User: Which surface of the target, a DUF503 domain-containing protein from Dactylosporangium, does this nanobody cover?

Target: MYTGTAVFDLLLPDDSRSLKAKRSYVRPLIAYLRKFEVSVAEVGALDLTGRTEVGIAVVAAEAAHVREVLDTCERAVAGRPEFELLSVRRRLHGGDDE

Starting nanobody: QVQLQESGGGLVQAGDSLRLSCAASGRTLEDYFVGWFRQAPGKEREFVAGIRASGGITHYADFVKGRFTISRDNVKNTVYLQMNSLKPEDTAVYYCAANDSDEVSGYDTVFAYWGQGTQVTVSS

Backbone model:
């Protein structure tokens, strides 16, 4: 069993000046990422209007499958014009549970 | 140990295109996250674009979306930045940088290897 996580550290547009405005940018991203069958949530910068950290997690039988899902999600985030990607922190865990 | 050499900078007019090259020696870049940064006089160095080794995934700063394209040629051990529709505010020294891993970051302090920079000047 393999698990993978990623945290996307994102800069929001300059007009994100309230938490309501921030949610209008972040909610569609979370909804879209959920389509790739990952667990997804905002996991950091919760009180900042100009930043967000969005986390995802996935489990699969094969490490290559986990990598493919994480790559798909990263491409989806990178393709969104409203976000500037500040960093991506990825982890892969598995094989040593046995 | 990797050494990075930028080339392709110059003086151009607004609306023009330039292609920057970052050639590596000593080691291949094929396993590393590679980025372009720029620094205008009196400003902090800022992330422009980056390309991941795994999957070839590209990342762009907000100000360059749609105008610049980063690419990688592992056979030539070279990373490129194609810059189209240049504006005077793109005037800066452009630096190539490599992380010591495939970890994605736009923070310059994460990058282990740096080129000397190449000047891009865009006149109106």
């Amino acid at each position: 069993m393999y698990t993978g996580t990623a945290v996307f550290d994102l800069l929001l547009p300059d007009d994100s000046r309230s938490l309501k405005a921030k949610r209008s940018y972040v909610r569609p991203l979370i909804a879209y990422l959920r389509k790739f069958e990952v667990s997804v949530a905002e996991v950091g910068a919760l009180d900042l209007t100009g930043r967000t950290e969005v986390g995802i997690a996935v489990v699969a039988a094969e490490a290559a499958h986990v990598r493919e899902v994480l790559d798909t999600c990263e491409r989806a985030v990178a393709g969104r014009p409203e976000f500037e990607l500040l960093s991506v922190r990825r982890r892969l865990h598995g094989g040593d549970d046995e | 140990q990797v050494q990075l050499q930028e080339s392709g900078g110059g003086l151009v007019q607004a609306g023009d295109s330039l292609r920057l090259s970052c050639a590596a020696s000593g080691r291949t870049l094929e396993d590393y996250f590679v980025g372009w940064f720029r620094q205008a006089p009196g400003k902090e160095r800022e992330f422009v674009a980056g390309i991941r080794a795994s999957g070839g995934i590209t990342h762009y700063a907000d100000f360059v979306k749609g105008r610049f394209t980063i690419s990688r040629d592992n056979v030539k051990n070279t990373v490129y930045l194609q810059m189209n529709s240049l504006k005077p505010e793109d005037t800066a020294v452009y630096y190539c940088a490599a992380n010591d891993s495939d970890e994605v970051s736009g923070y310059d302090t994460v990058f282990a290897y740096w080129g000397q920079g190449t000047q891009v000047t865009v006149s109106s």

Expert: It covers one face of a helix, including target D71, E74 and R75, and a nearby strand running from E84 to R90. CDR2 lies against the helix, and CDR3 pairs with the strand through its backbone. Numbering is sequential along each chain, with no antibody scheme. The structures and the effects of all mutations are computed predictions, not measurements. Each variant is compared with the template, meaning the best design so far.

User: What does Y107G do in the binder's CDR3?

Expert: It is expected to hurt. Y107 rests against target L86, and with glycine the binder has no reliably predicted placement. Losing that packing while making the loop more flexible may be the cause.

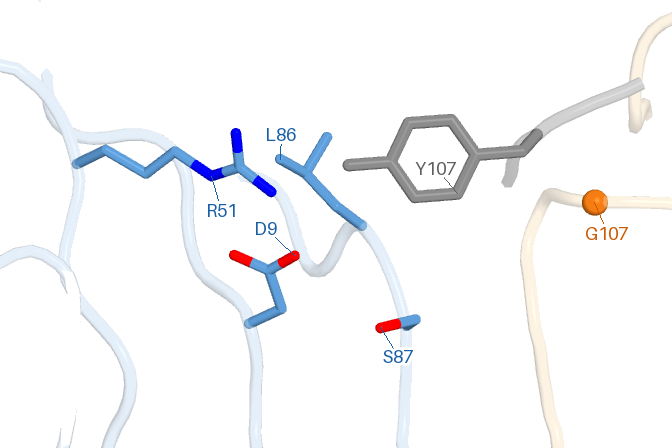
Y107G near target R51, L86 and S87, with the old side chain gray, the new one orange and target residues blue. Throughout, dashed lines are the polar contacts of just the one model drawn; the text counts only contacts that most of the models share.

User: What about S105T with Y107R, both in CDR3?

Expert: The pair is expected to make little difference, so the template stays. Binder S105 only grazes target L86 and S87, whereas threonine hydrogen-bonds to the L86 backbone. Arginine at 107 gives up the tyrosine's packing on L86 and sits near the positive target R51. A gain and a loss may be cancelling.

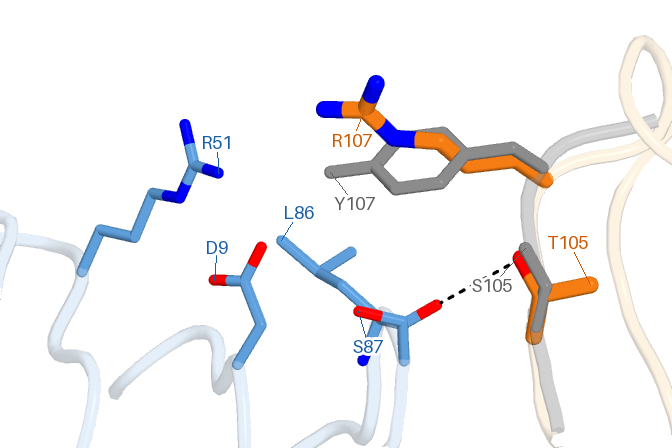
S105T and Y107R beside target R51, L86 and S87.

User: How do R52Q and H59L fare together in CDR2?

Expert: They are expected to hurt. In the template, binder R52 forms a salt bridge with target E74, while H59 hydrogen-bonds to the same glutamate and leans on L85. Glutamine lacks the charge, leucine cannot make that hydrogen bond, and the variant's position on the target becomes uncertain. E74 probably needs polar partners, though the two effects cannot be separated.

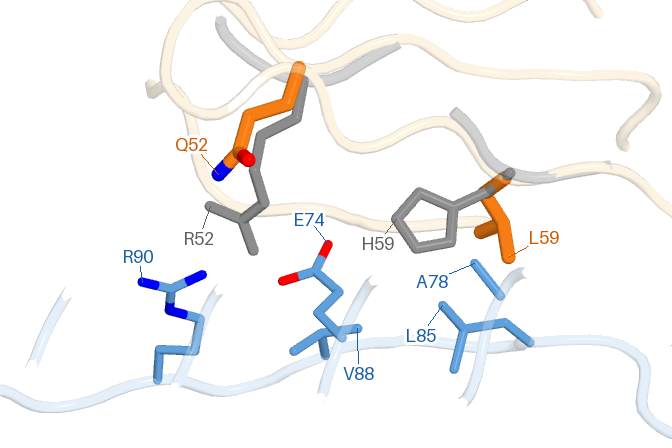
R52Q and H59L laid onto the template's pose, near target E74, L85 and R90.

User: And E103F with Y107E in CDR3?

Expert: This combination is expected to help, and it becomes the template. Binder E103 hardly reaches target V88 and R89, but phenylalanine lies against S87 and R89. Glutamate at 107 has no lasting contact, so the tyrosine's packing on L86 is evidently dispensable here.

The neighbors shift too. Binder D102 gains a backbone hydrogen bond with target R90, and R52 moves its packing from E74 to R90. Binder V104 stops packing on V88, and G106 loses its backbone bond to L86. A ring suits the long hydrocarbon stem of an arginine such as R89, but neither mutation can take the credit alone.

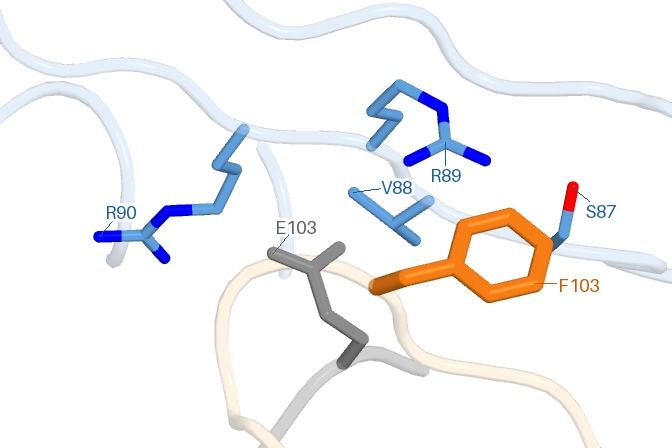
E103F beside target S87, V88, R89 and R90.

User: What happens with D102S and S105T in the same loop?

Expert: Together they are expected to hurt. Binder D102 pairs with the target R90 backbone; serine still bonds to that backbone and also touches R89. T105 goes beyond serine's light touch, packing on target L86 and bonding to its backbone.

Meanwhile, binder F103 leaves R89 for L85 and takes over V104's backbone bond to V88, and R52 packs on E74 again. The loop seems to slip along the strand, which may cost more than the new contacts return.

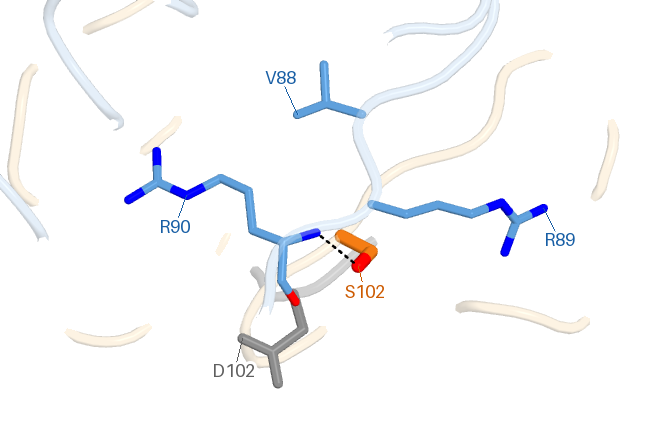
D102S beside target V88, R89 and R90.

User: What is the effect of R52K in CDR2 with F103Y in CDR3?

Expert: Expect it to hurt badly. Binder R52 bridges to target E74 and packs on R90, F103 covers S87 and R89, and the variant has no dependable docking arrangement. Lysine keeps the charge but lacks arginine's flat, branched tip, while tyrosine adds a hydroxyl to the ring. Either could be responsible, however conservative they look.

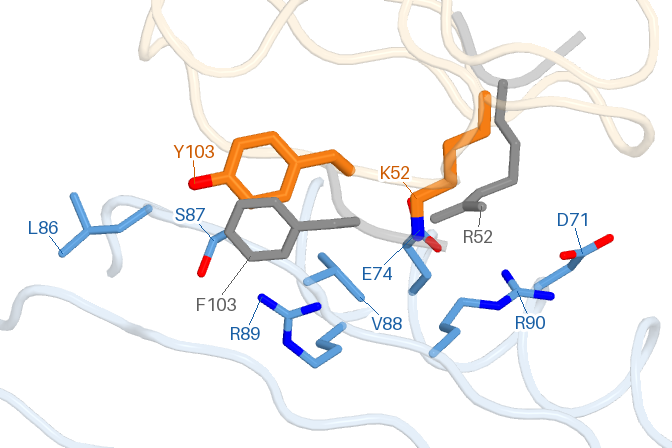
R52K and F103Y laid onto the template's pose, near target E74, S87, R89 and R90.

User: How about G55W in CDR2 with F103Q?

Expert: These are expected to hurt severely. Binder G55 just brushes target D71 and R75, and F103 packs on the strand, but the variant yields no trustworthy structure of the complex. Tryptophan may crowd the helix, or glutamine may be too polar to replace the ring over S87 and R89.

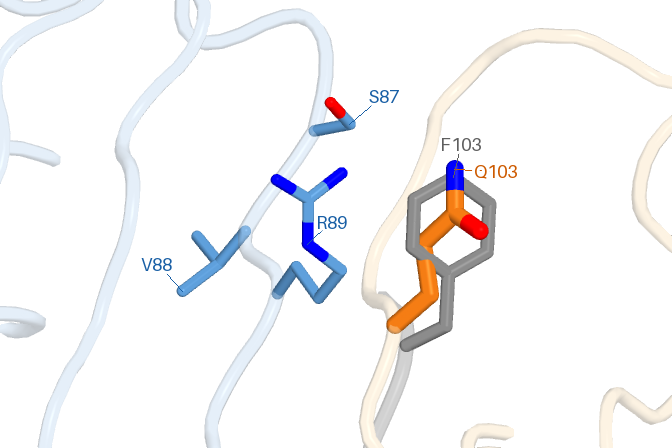
F103Q beside target S87, V88 and R89.

User: And G55S by itself?

Expert: That is expected to help, and the template now includes it. Like glycine, serine only skims target D71 and R75, and binder H59 actually loses its packing on E74. The contacts do not explain the gain, although serine might steady the loop while adding little bulk.

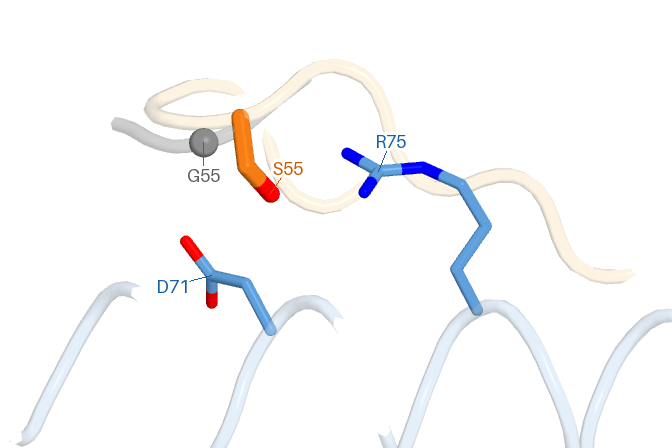
G55S beside target D71 and R75.

User: What does I57H do in CDR2?

Expert: It is expected to hurt a great deal. Binder I57 nestles against target D71, E74 and R75, and with histidine the binding geometry is no longer well defined. Although those target residues are charged, their carbon stems offer a nonpolar surface, which a branched aliphatic side chain probably fits better than a polar ring.

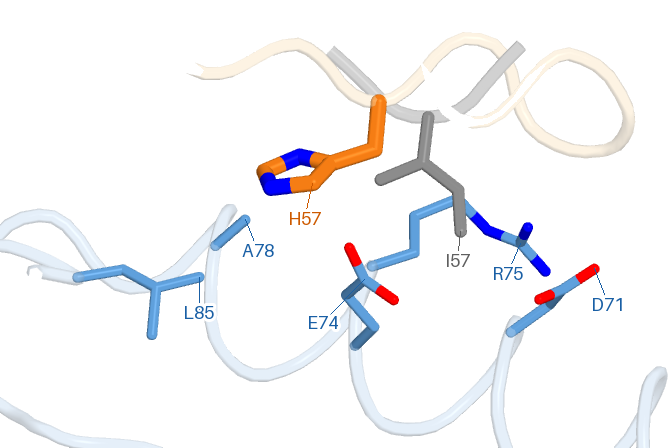
I57H near target D71, E74, R75 and A78.

User: What about G106R in CDR3?

Expert: This mutation is expected to help and is carried into the template. Glycine makes only slight contact with target L86. Arginine stretches along E84, L85 and L86, forms a salt bridge with E84 and hydrogen-bonds to the L85 backbone. The backbone pairing with L86 returns, as does binder H59's packing on E74. A long, positive side chain appears well matched to this end of the strand, where nonpolar surface adjoins an acid.

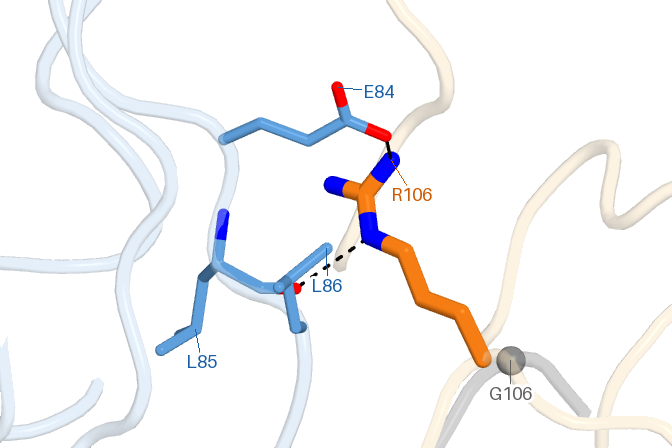
G106R beside target E84, L85 and L86.

User: How does S105M fare next door?

Expert: It is expected to hurt considerably. Methionine packs on target S87, which serine only grazes, but binder R106 loses its packing on L85 and L86, and H59 its packing on E74. The longer side chain may push its neighbor out of place.

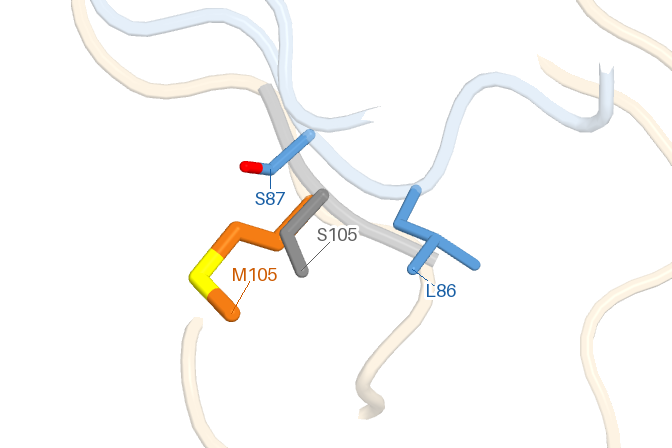
S105M beside target L86 and S87.

User: What comes of R52Y in CDR2?

Expert: It is expected to hurt sharply. Tyrosine hydrogen-bonds to target E74 and packs against it, but arginine's salt bridge and its packing on R90 are gone. Binder H59 also stops packing on E74, and R106 on L85. Removing a positive charge near R90 apparently does not make up for this. Since lysine also appears in a poorer variant, arginine's shape may matter along with its charge.

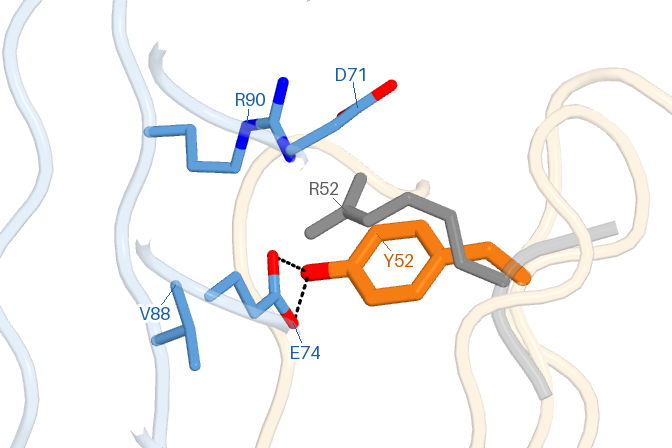
R52Y near target D71, E74, V88 and R90.

User: And S55R in that loop?

Expert: This one is expected to hurt a lot. Where serine scarcely meets the helix, arginine packs on target D71 and forms a salt bridge with it, while its backbone hydrogen-bonds to R75. These contacts look favorable and do not account for the result. With the tryptophan variant also faring poorly, position 55 may simply need to stay small.

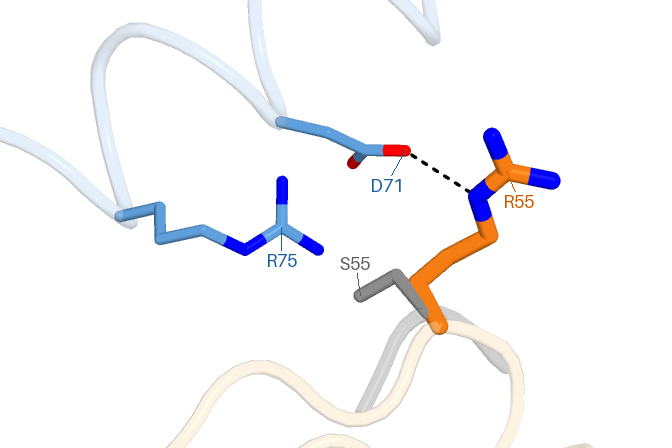
S55R beside target D71 and R75.

User: What does I57H do now that the template has S55 and R106?

Expert: Again it is expected to hurt badly. Isoleucine's packing on target D71, E74 and R75 gives way to a complex that cannot be modelled with confidence. The same result in both backgrounds suggests that this contact is a real anchor in the predicted interface.

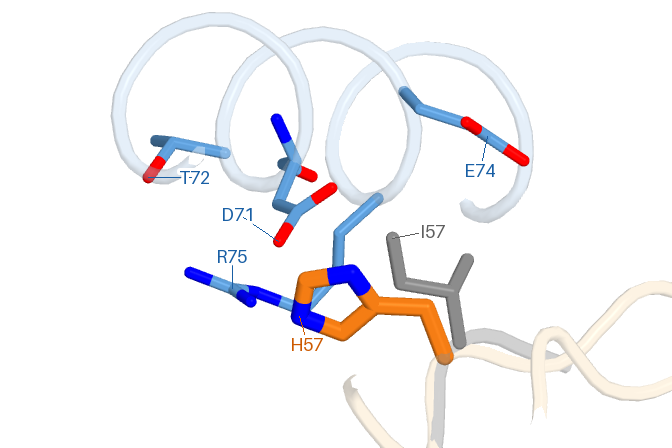
I57H near target D71, T72, E74 and R75.

User: How about V104H in CDR3?

Expert: It is expected to hurt. Valine pairs with target V88 through the backbone. Histidine keeps that bond, packs on V88 and hydrogen-bonds to E74, and binder F103 also gains packing on V88. The added contacts leave the decline unexplained, though E74 already has binder R52 and H59 as partners, and valine generally favors a strand conformation.

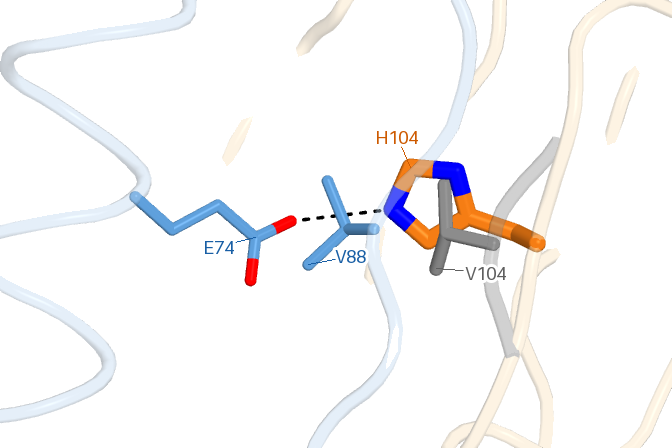
V104H beside target E74 and V88.

User: What does F103M do?

Expert: It is expected to neither help nor hurt, so phenylalanine stays. Methionine keeps the packing on target R89 but not on S87. Binder V104 gains packing on V88, while R106 loses it on L85. A sizeable nonpolar side chain seems sufficient here, with or without a ring.

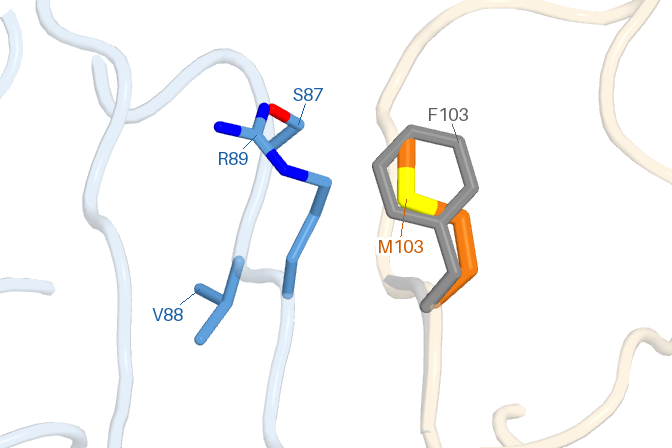
F103M beside target S87, V88 and R89.

User: Which design is best overall?

Expert: It is the one carrying G55S, E103F, G106R and Y107E. It is predicted to bind far better than the starting nanobody, with a confidently modelled interface.

Final nanobody: QVQLQESGGGLVQAGDSLRLSCAASGRTLEDYFVGWFRQAPGKEREFVAGIRASSGITHYADFVKGRFTISRDNVKNTVYLQMNSLKPEDTAVYYCAANDSDFVSREDTVFAYWGQGTQVTVSS

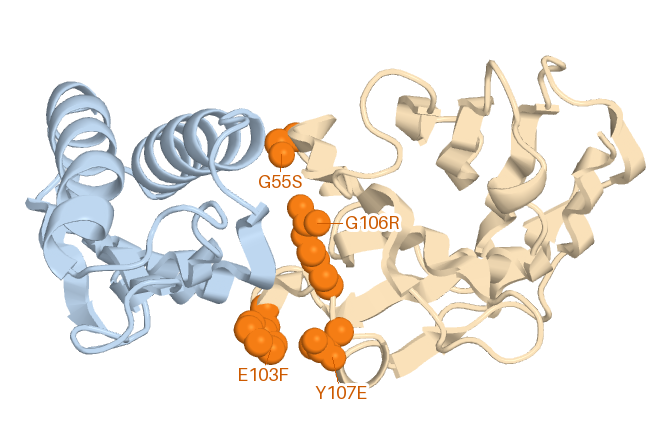
The final complex, with the target pale blue, the binder pale orange and side chains that differ from the start shown as orange spheres.

User: So what does this target want from a binder?

Expert: On the helix, the predictions favor binder R52 and H59 as charged and hydrogen-bonding partners for target E74. They also favor an aliphatic I57 against D71, E74 and R75, with a small serine at binder position 55.

Along the strand, they favor backbone pairing of binder D102, V104 and R106 with target R90, V88 and L86, respectively. Binder position 103 suits phenylalanine or methionine over target R89, and position 106 suits an arginine that reaches target E84. Position 107 needs no steady contact, although glycine there is unfavorable in the starting design.

They argue against replacing binder R52, against bulky residues at 55 or 105, and against histidine at 57 or 104. An extra salt bridge or hydrogen bond does not by itself improve predicted binding, especially when it comes at the expense of neighboring contacts.